Design review of an antibody Fv against Salmonella pathogenicity island 2 protein C

The target was Salmonella pathogenicity island 2 protein C: MSEEGFMLAVLKGIPLIQDIRAEGNSRSWIMTIDGHPARGEIFSEAFSISLFLNDLESLPKPCLAYVTLLLAAHPDVHDYAIQLTADGGWLNGYYTTSSSSELIAIEIEKHLALTCILKNVIRNHHKLYSGGV

The starting Fv, with each chain numbered sequentially: VH: DVQLQESGPSLVKPSQTLSLTCSVTGDSSPIPFLSWIRKFPGNRLEYMGYVEFDGNAYYNPSLKSRISITRDTSKNQYYLDLNSVTTEDTATYYCANFFLYYWGQGTLVTVSA VL: DIVLTQSPATLSVTPGNSVSLSCRASQSVRSILHWYQQKSHESPRLLIKFASTLESGIPSRFSGSGSGTDFTLSINSVETEDFGMYFCQQLMNLPYTFGGGTKLEIK

Co-folded model of the target and the binder:
Amino acid sequence: MSEEGFMLAVLKGIPLIQDIRAEGNSRSWIMTIDGHPARGEIFSEAFSISLFLNDLESLPKPCLAYVTLLLAAHPDVHDYAIQLTADGGWLNGYYTTSSSSELIAIEIEKHLALTCILKNVIRNHHKLYSGGV
Amino acid sequence: DVQLQESGPSLVKPSQTLSLTCSVTGDSSPIPFLSWIRKFPGNRLEYMGYVEFDGNAYYNPSLKSRISITRDTSKNQYYLDLNSVTTEDTATYYCANFFLYYWGQGTLVTVSA
Amino acid sequence: DIVLTQSPATLSVTPGNSVSLSCRASQSVRSILHWYQQKSHESPRLLIKFASTLESGIPSRFSGSGSGTDFTLSINSVETEDFGMYFCQQLMNLPYTFGGGTKLEIK
């Protein structure tokens, strides 16, 4: 089974992951994870998942710096990173294909949970910046 | 390891301002966001808000006009001010990190005439 | 605000028996729910992160399950040091909220 075939089989077995489709080549694709926009990319013995945080145009840049500091201070965070693209900000996580599908699903739940928590902080900044008083 | 310690008066009169300090000691690791929580008699817990690294804050809407959460980076201290207190503000006050993994020991504040 | 409803309010148990504590959310919190223990005159102690992840240093007799709106904390073979208050807490939406607690007491 190809690395791409294995990863797709694992992801399709996770109920939270929907609408999986290729993006250009067989090593990149898009999906939703519990309604959140997500992207994936496969490497030799690993893959990454990127969960959408925000539209950069709707967020003051200082907020992303503070969200990055909050992420770095989280005691249970493995190598998560914030990635900025033309499409917006994303929370990237790294997964190894040597893990069981059950363990990968648990880690995706944690990745999604952290994404939601960071979005709360971003949303609070947006309200303060755009609010009035 | 990081330690959080609340300090301030144990008795405050109604209509006054309750002012508490959270001191961060131990591992010296920075706490980029710090939260305040209180526990009322009868074991109800209420999240009060947090302050960010640069002093920007979130306040629970239930406390919005009365609460201020601030910090002094040079002292590694964080402050809670609650204005116009009533006996209903009697509670044990805790500071904690943003994710609520590490809590201080708590300080009981009684609001009584 | 997301309301967390814990049941039962009080749970009496003989040491050695197993118990389950319930937390229900008024709307989905996905898996963004933590469980805490608080003994008399102590600060809350984190037991379970993200519904099911056991905090480092917590005995394996504690476990958590659930997602969405229905969550369970289980204690297998309760020990005398386990008596006290247990709270669930959500980080899905601000303001973060806590359940009303379950008192675990000796039968």

Target and binder were modeled together, so every structure and binding outcome here is a prediction rather than a measurement.

The first trial changed light-chain I to V at position 32 and N to S at position 93. Predicted binding was essentially unchanged, and the starting design remained the current lead. In CDR-L1, I32 had packed against A113, C116 and I117 on a target helix, and the shorter valine kept A113 and I117 but lost C116. In CDR-L3, serine only grazed target N120, as asparagine had.

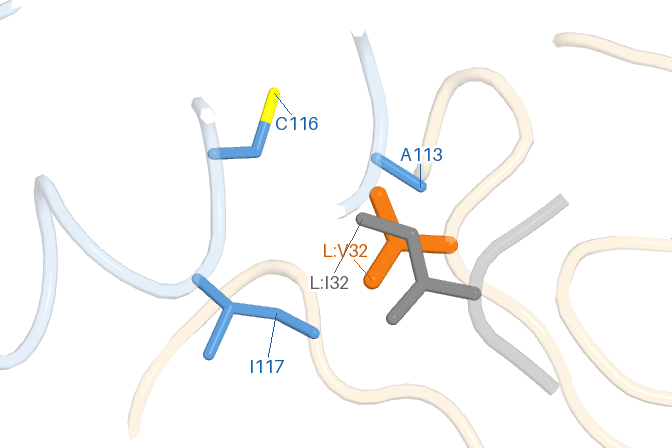
Light-chain I to V at position 32 beside target A113, C116 and I117, with the old side chain gray, the new one orange and target residues blue. Here and below, any dashes link polar atoms that lie close in one sampled model; the discussion ignores those that don't recur across predictions.

The second trial combined heavy-chain F to Q at position 99 with light-chain R to Y at position 30. It scored far below the current lead and was dropped. F99, in CDR-H3, had rested against target L70, H74, L114 and I117, a largely nonpolar surface that polar glutamine probably suited poorly. Light-chain R30, in CDR-L1, had formed a salt bridge with target D34, hydrogen-bonded to its backbone and packed against L112. Tyrosine lacks the charge for that bridge. The variant could not be placed reliably on the target, and either edit might have been responsible.

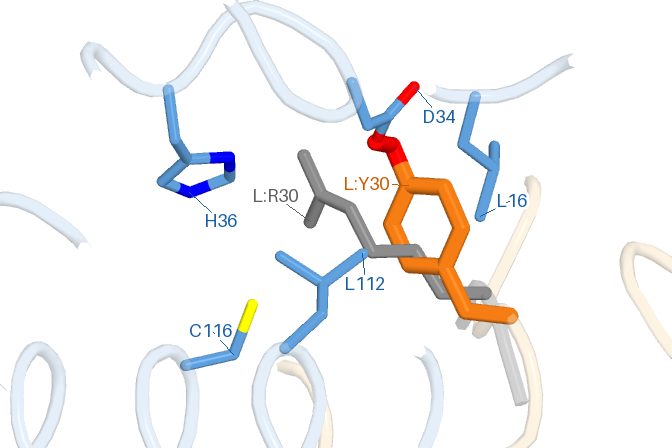
Light-chain R to Y at position 30, with target D34, H36, L112 and C116.

The third trial paired heavy-chain F to I at position 98 with light-chain L to R at position 94. The pair underperformed badly in silico and was set aside. F98, in CDR-H3, had spanned target L70, I117 and V121, and isoleucine, though hydrophobic, may have been too small to replace the ring. L94, in CDR-L3, had only brushed target N120 and N124, and arginine brought a long, charged side chain there. No dependable complex emerged to separate these effects.

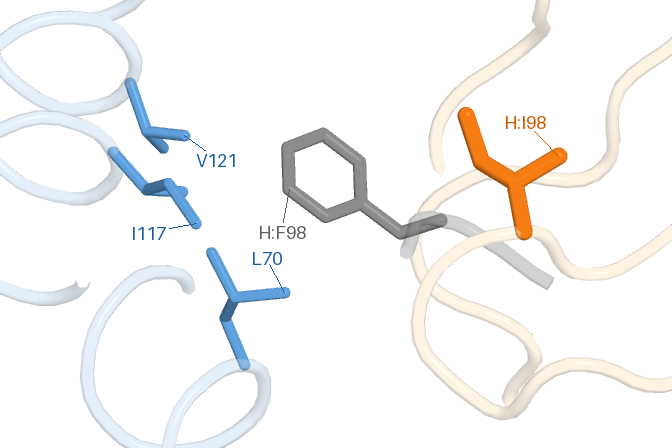
Heavy-chain F to I at position 98, with target L70, I117 and V121.

In the fourth trial, heavy-chain F to W at position 33 accompanied light-chain R to K at position 30. Predicted binding was reduced, and neither edit was kept. F33, in CDR-H1, had fitted against target Y66, L70 and V121, where tryptophan may have been too bulky. Lysine preserved the positive charge but may not have matched arginine's ability to engage both the side chain and backbone of target D34. The variant's placement was uncertain, so both explanations remained tentative.

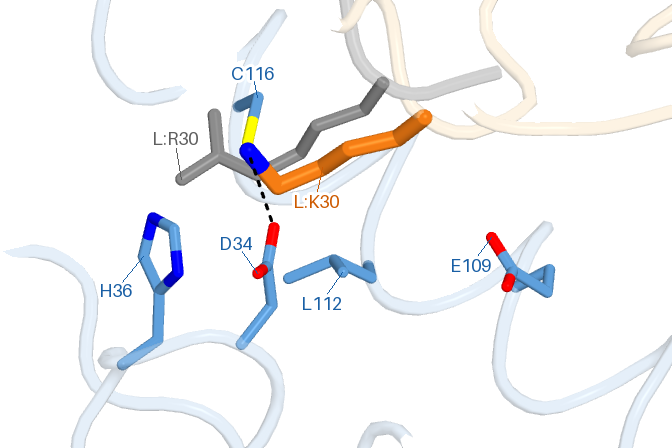
Light-chain R to K at position 30, with target D34, H36, E109 and L112.

The fifth trial changed heavy-chain E to R at position 52 and light-chain Y to F at position 96. This variant scored far below the current lead and was discarded. E52, in CDR-H2, had packed against target H125 and hydrogen-bonded to it. Arginine reversed the charge and added length, plausibly disrupting that pairing. Y96, in CDR-L3, had made only glancing contact with target I117 and N120, so losing its hydroxyl seemed the milder change, though there was no trustworthy model to confirm this.

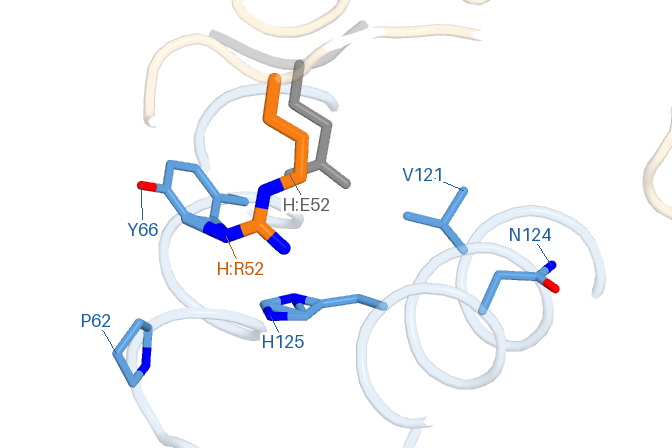
Heavy-chain E to R at position 52, with target Y66, V121, N124 and H125.

The sixth trial introduced heavy-chain D to H at position 54 and light-chain L to I at position 91. Predicted binding was sharply reduced, and the current lead stood. D54, in CDR-H2, had lain against target Y66, and L91, in CDR-L3, against I117. Histidine replaced a small acid with a ring, while isoleucine moved a branch closer to the backbone. The variant found no convincing position on the target, and the earlier contacts did not explain so large a drop.

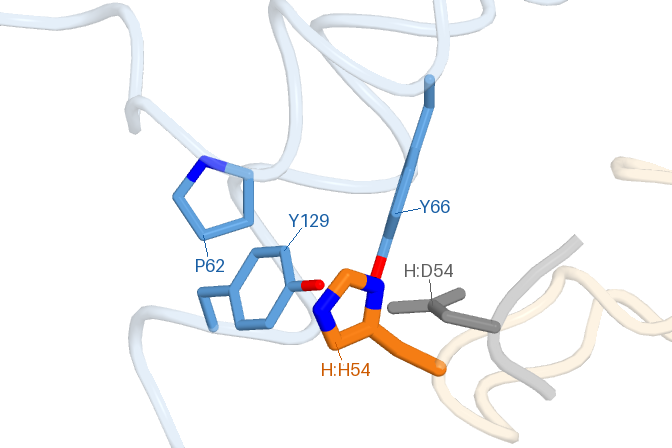
Heavy-chain D to H at position 54, with target P62, Y66 and Y129.

The seventh trial made a single edit, light-chain Y to Q at position 96. It scored level with the current lead and was not adopted. Glutamine lost tyrosine's faint contacts with target I117 and N120. Elsewhere, light-chain I32 left target C116, and light-chain E55 no longer sat near the like-charged target D76. The ring appeared dispensable in this design, which pointed toward the heavy-chain edit as the likelier problem in the fifth trial.

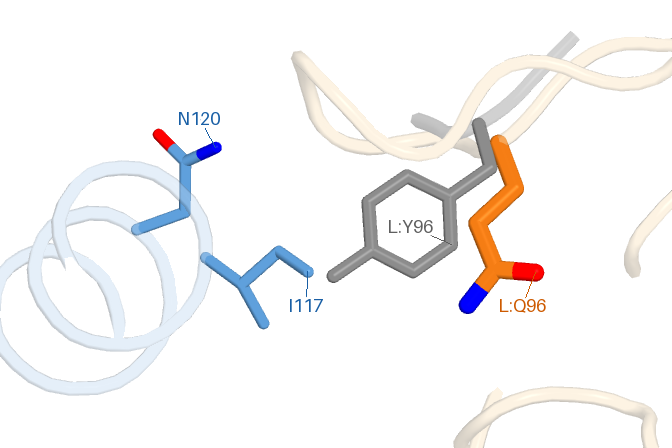
Light-chain Y to Q at position 96, with target I117 and N120.

The eighth trial changed heavy-chain F to Y at position 53. Predicted binding held steady, so the current lead was retained. This CDR-H2 ring shifted from target L69 to Y66 on the same helix, apparently trading one packing partner for another of similar value.

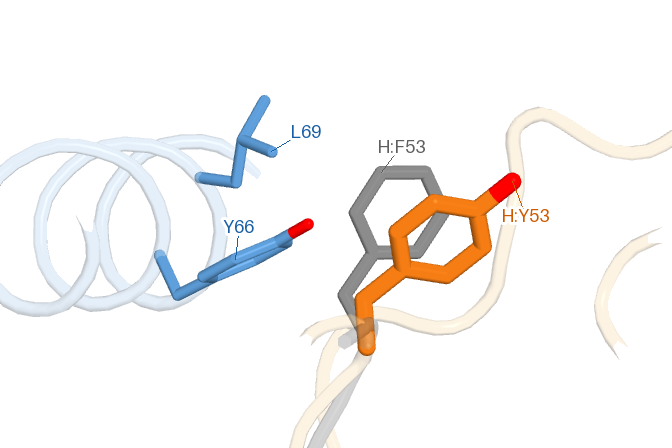
Heavy-chain F to Y at position 53, with target Y66 and L69.

The ninth trial combined heavy-chain P to R at position 30 with light-chain L to F at position 94. It outperformed the starting design in silico and became the current lead. In CDR-H1, proline had made no consistent target contact, whereas arginine just reached A73 and P75. Light-chain F94 brushed target N120 and N124, as leucine had. The clearer changes lay elsewhere: heavy-chain Y58, in CDR-H2, gained a hydrogen bond to target H125 and packing against H125 and L128, while light-chain M92 lost its backbone hydrogen bond to N120. A small reseating of the Fv may have explained the gain, which could not be credited to either edit alone.

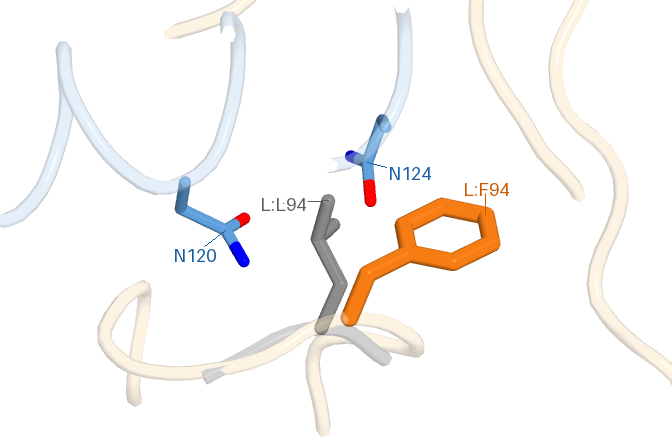
Light-chain L to F at position 94, with target N120 and N124.

The tenth trial changed light-chain N to D at position 93. Predicted binding was improved, and this variant took over as the current lead. Asparagine had merely skimmed target N120 and R123, but aspartate formed a hydrogen bond with N120. Its negative charge probably also suited the nearby R123. The gain came even though heavy-chain F99 lost its contact with target I117.

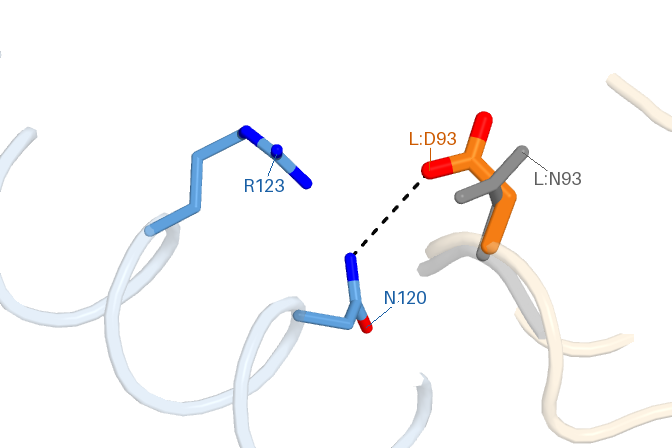
Light-chain N to D at position 93, with target N120 and R123.

The eleventh trial paired heavy-chain F to S at position 99 with light-chain F to N at position 50. The variant scored far below the current lead and went no further. F99 had packed against target L70 and H74, and F50, in CDR-L2, against H74, A113 and I117. Replacing both rings with small polar groups probably removed much of the hydrophobic contact, and the complex could no longer be modeled with confidence.

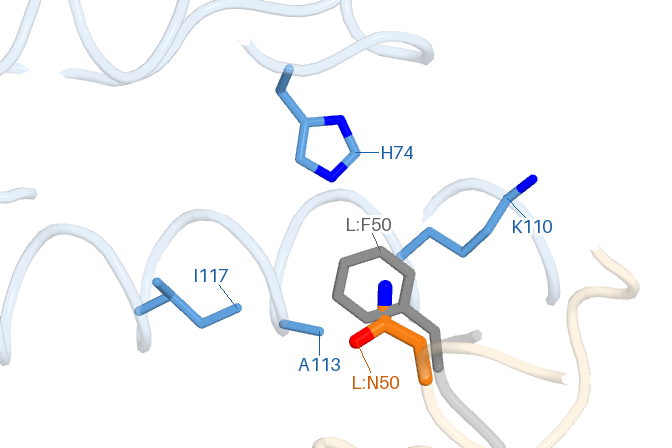
Light-chain F to N at position 50, overlaid on the earlier design's pose, with target H74, K110, A113 and I117.

The twelfth trial made heavy-chain F to V at position 99 and light-chain R to Y at position 30. It underperformed the current lead by a wide margin in silico and was dropped. Valine was nonpolar but may have lacked the reach to cover target L70 and H74. Light-chain R30 by now also packed against and hydrogen-bonded to target H36, alongside its bonds to D34, so tyrosine put that whole network at risk. With no reliable placement, the cause again remained ambiguous.

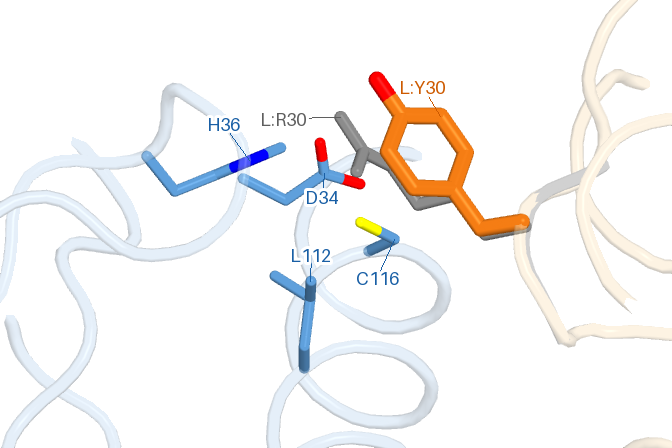
Light-chain R to Y at position 30, overlaid on the earlier design's pose, with target D34, H36, L112 and C116.

The thirteenth trial changed heavy-chain Y to F at position 50 and heavy-chain F to G at position 99. Predicted binding was greatly reduced, leaving the current lead in place. The first edit removed the hydroxyl from a CDR-H2 tyrosine that had hydrogen-bonded to target N124, and the second removed the side chain facing L70 and H74. No credible binding arrangement was found. Glutamine, serine, valine and glycine at position 99 had all accompanied large drops, suggesting that the ring mattered, although none was tested alone.

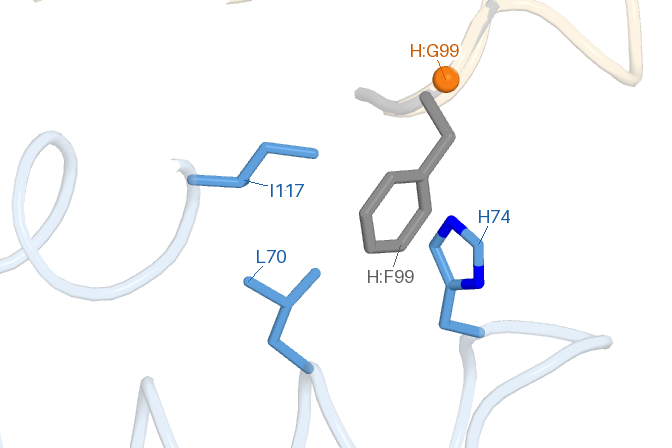
Heavy-chain F to G at position 99, with target L70, H74 and I117.

The fourteenth trial combined heavy-chain F to Y at position 53 with light-chain I to V at position 32. It scored above the current lead, and both edits were kept. Y53 packed against target Y66 as well as L69, while V32 preserved the contacts with A113 and I117. Light-chain T53 and M92 gained packing against target K110 and C116, respectively, and heavy-chain E52 lost a hydrogen bond to Y66. Both edits had appeared in earlier trials with level outcomes, so the benefit may have depended on their pairing or on the edits adopted since.

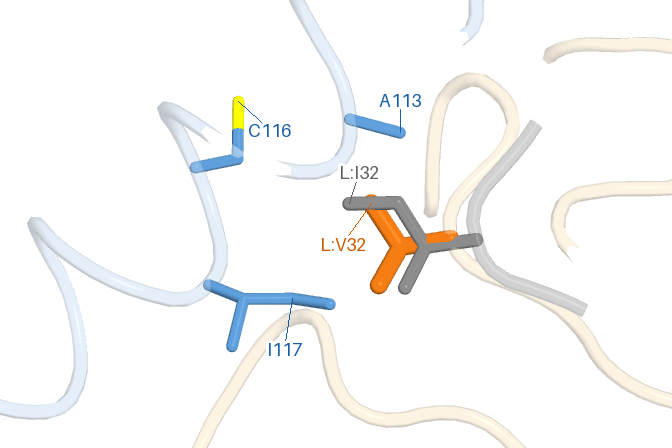
Light-chain I to V at position 32, with target A113, C116 and I117.

That variant was the best overall and scored far above the starting design, with a moderately confident predicted interface. It carried heavy-chain P to R at position 30 and F to Y at position 53, plus light-chain I to V at position 32, N to D at position 93 and L to F at position 94. In its model, heavy-chain R30 hydrogen-bonded to the backbone of target A73, and light-chain D93 formed a salt bridge with target R123.

The final design: VH: DVQLQESGPSLVKPSQTLSLTCSVTGDSSRIPFLSWIRKFPGNRLEYMGYVEYDGNAYYNPSLKSRISITRDTSKNQYYLDLNSVTTEDTATYYCANFFLYYWGQGTLVTVSA VL: DIVLTQSPATLSVTPGNSVSLSCRASQSVRSVLHWYQQKSHESPRLLIKFASTLESGIPSRFSGSGSGTDFTLSINSVETEDFGMYFCQQLMDFPYTFGGGTKLEIK

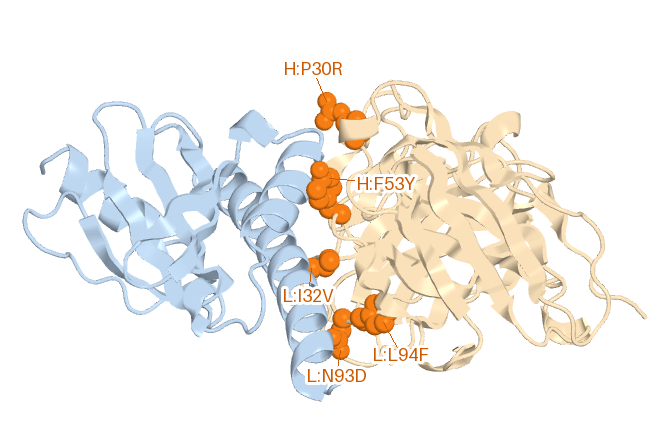
The whole final complex, with the target pale blue, the binder pale orange and side chains that differ from the start as orange spheres.

The predictions favored aromatic coverage of the target's helical surface around Y66, L69, L70, A113, I117 and V121, and of the adjoining H74. Heavy-chain F33, Y53, F98 and F99 and light-chain F50 supplied it, supported by aliphatic light-chain V32 and L91. Around this core they favored matched polar partners: light-chain R30 for target D34 and H36, heavy-chain Y50 for N124, and heavy-chain E52 and Y58 for H125. An aspartate at light-chain position 93, facing target N120 and R123, was the only edit shown to improve predicted binding by itself. The predictions argued against shrinking the core phenylalanines, enlarging heavy-chain F33, replacing light-chain R30 or reversing the charge of heavy-chain E52, though each of these cautions rested on paired edits.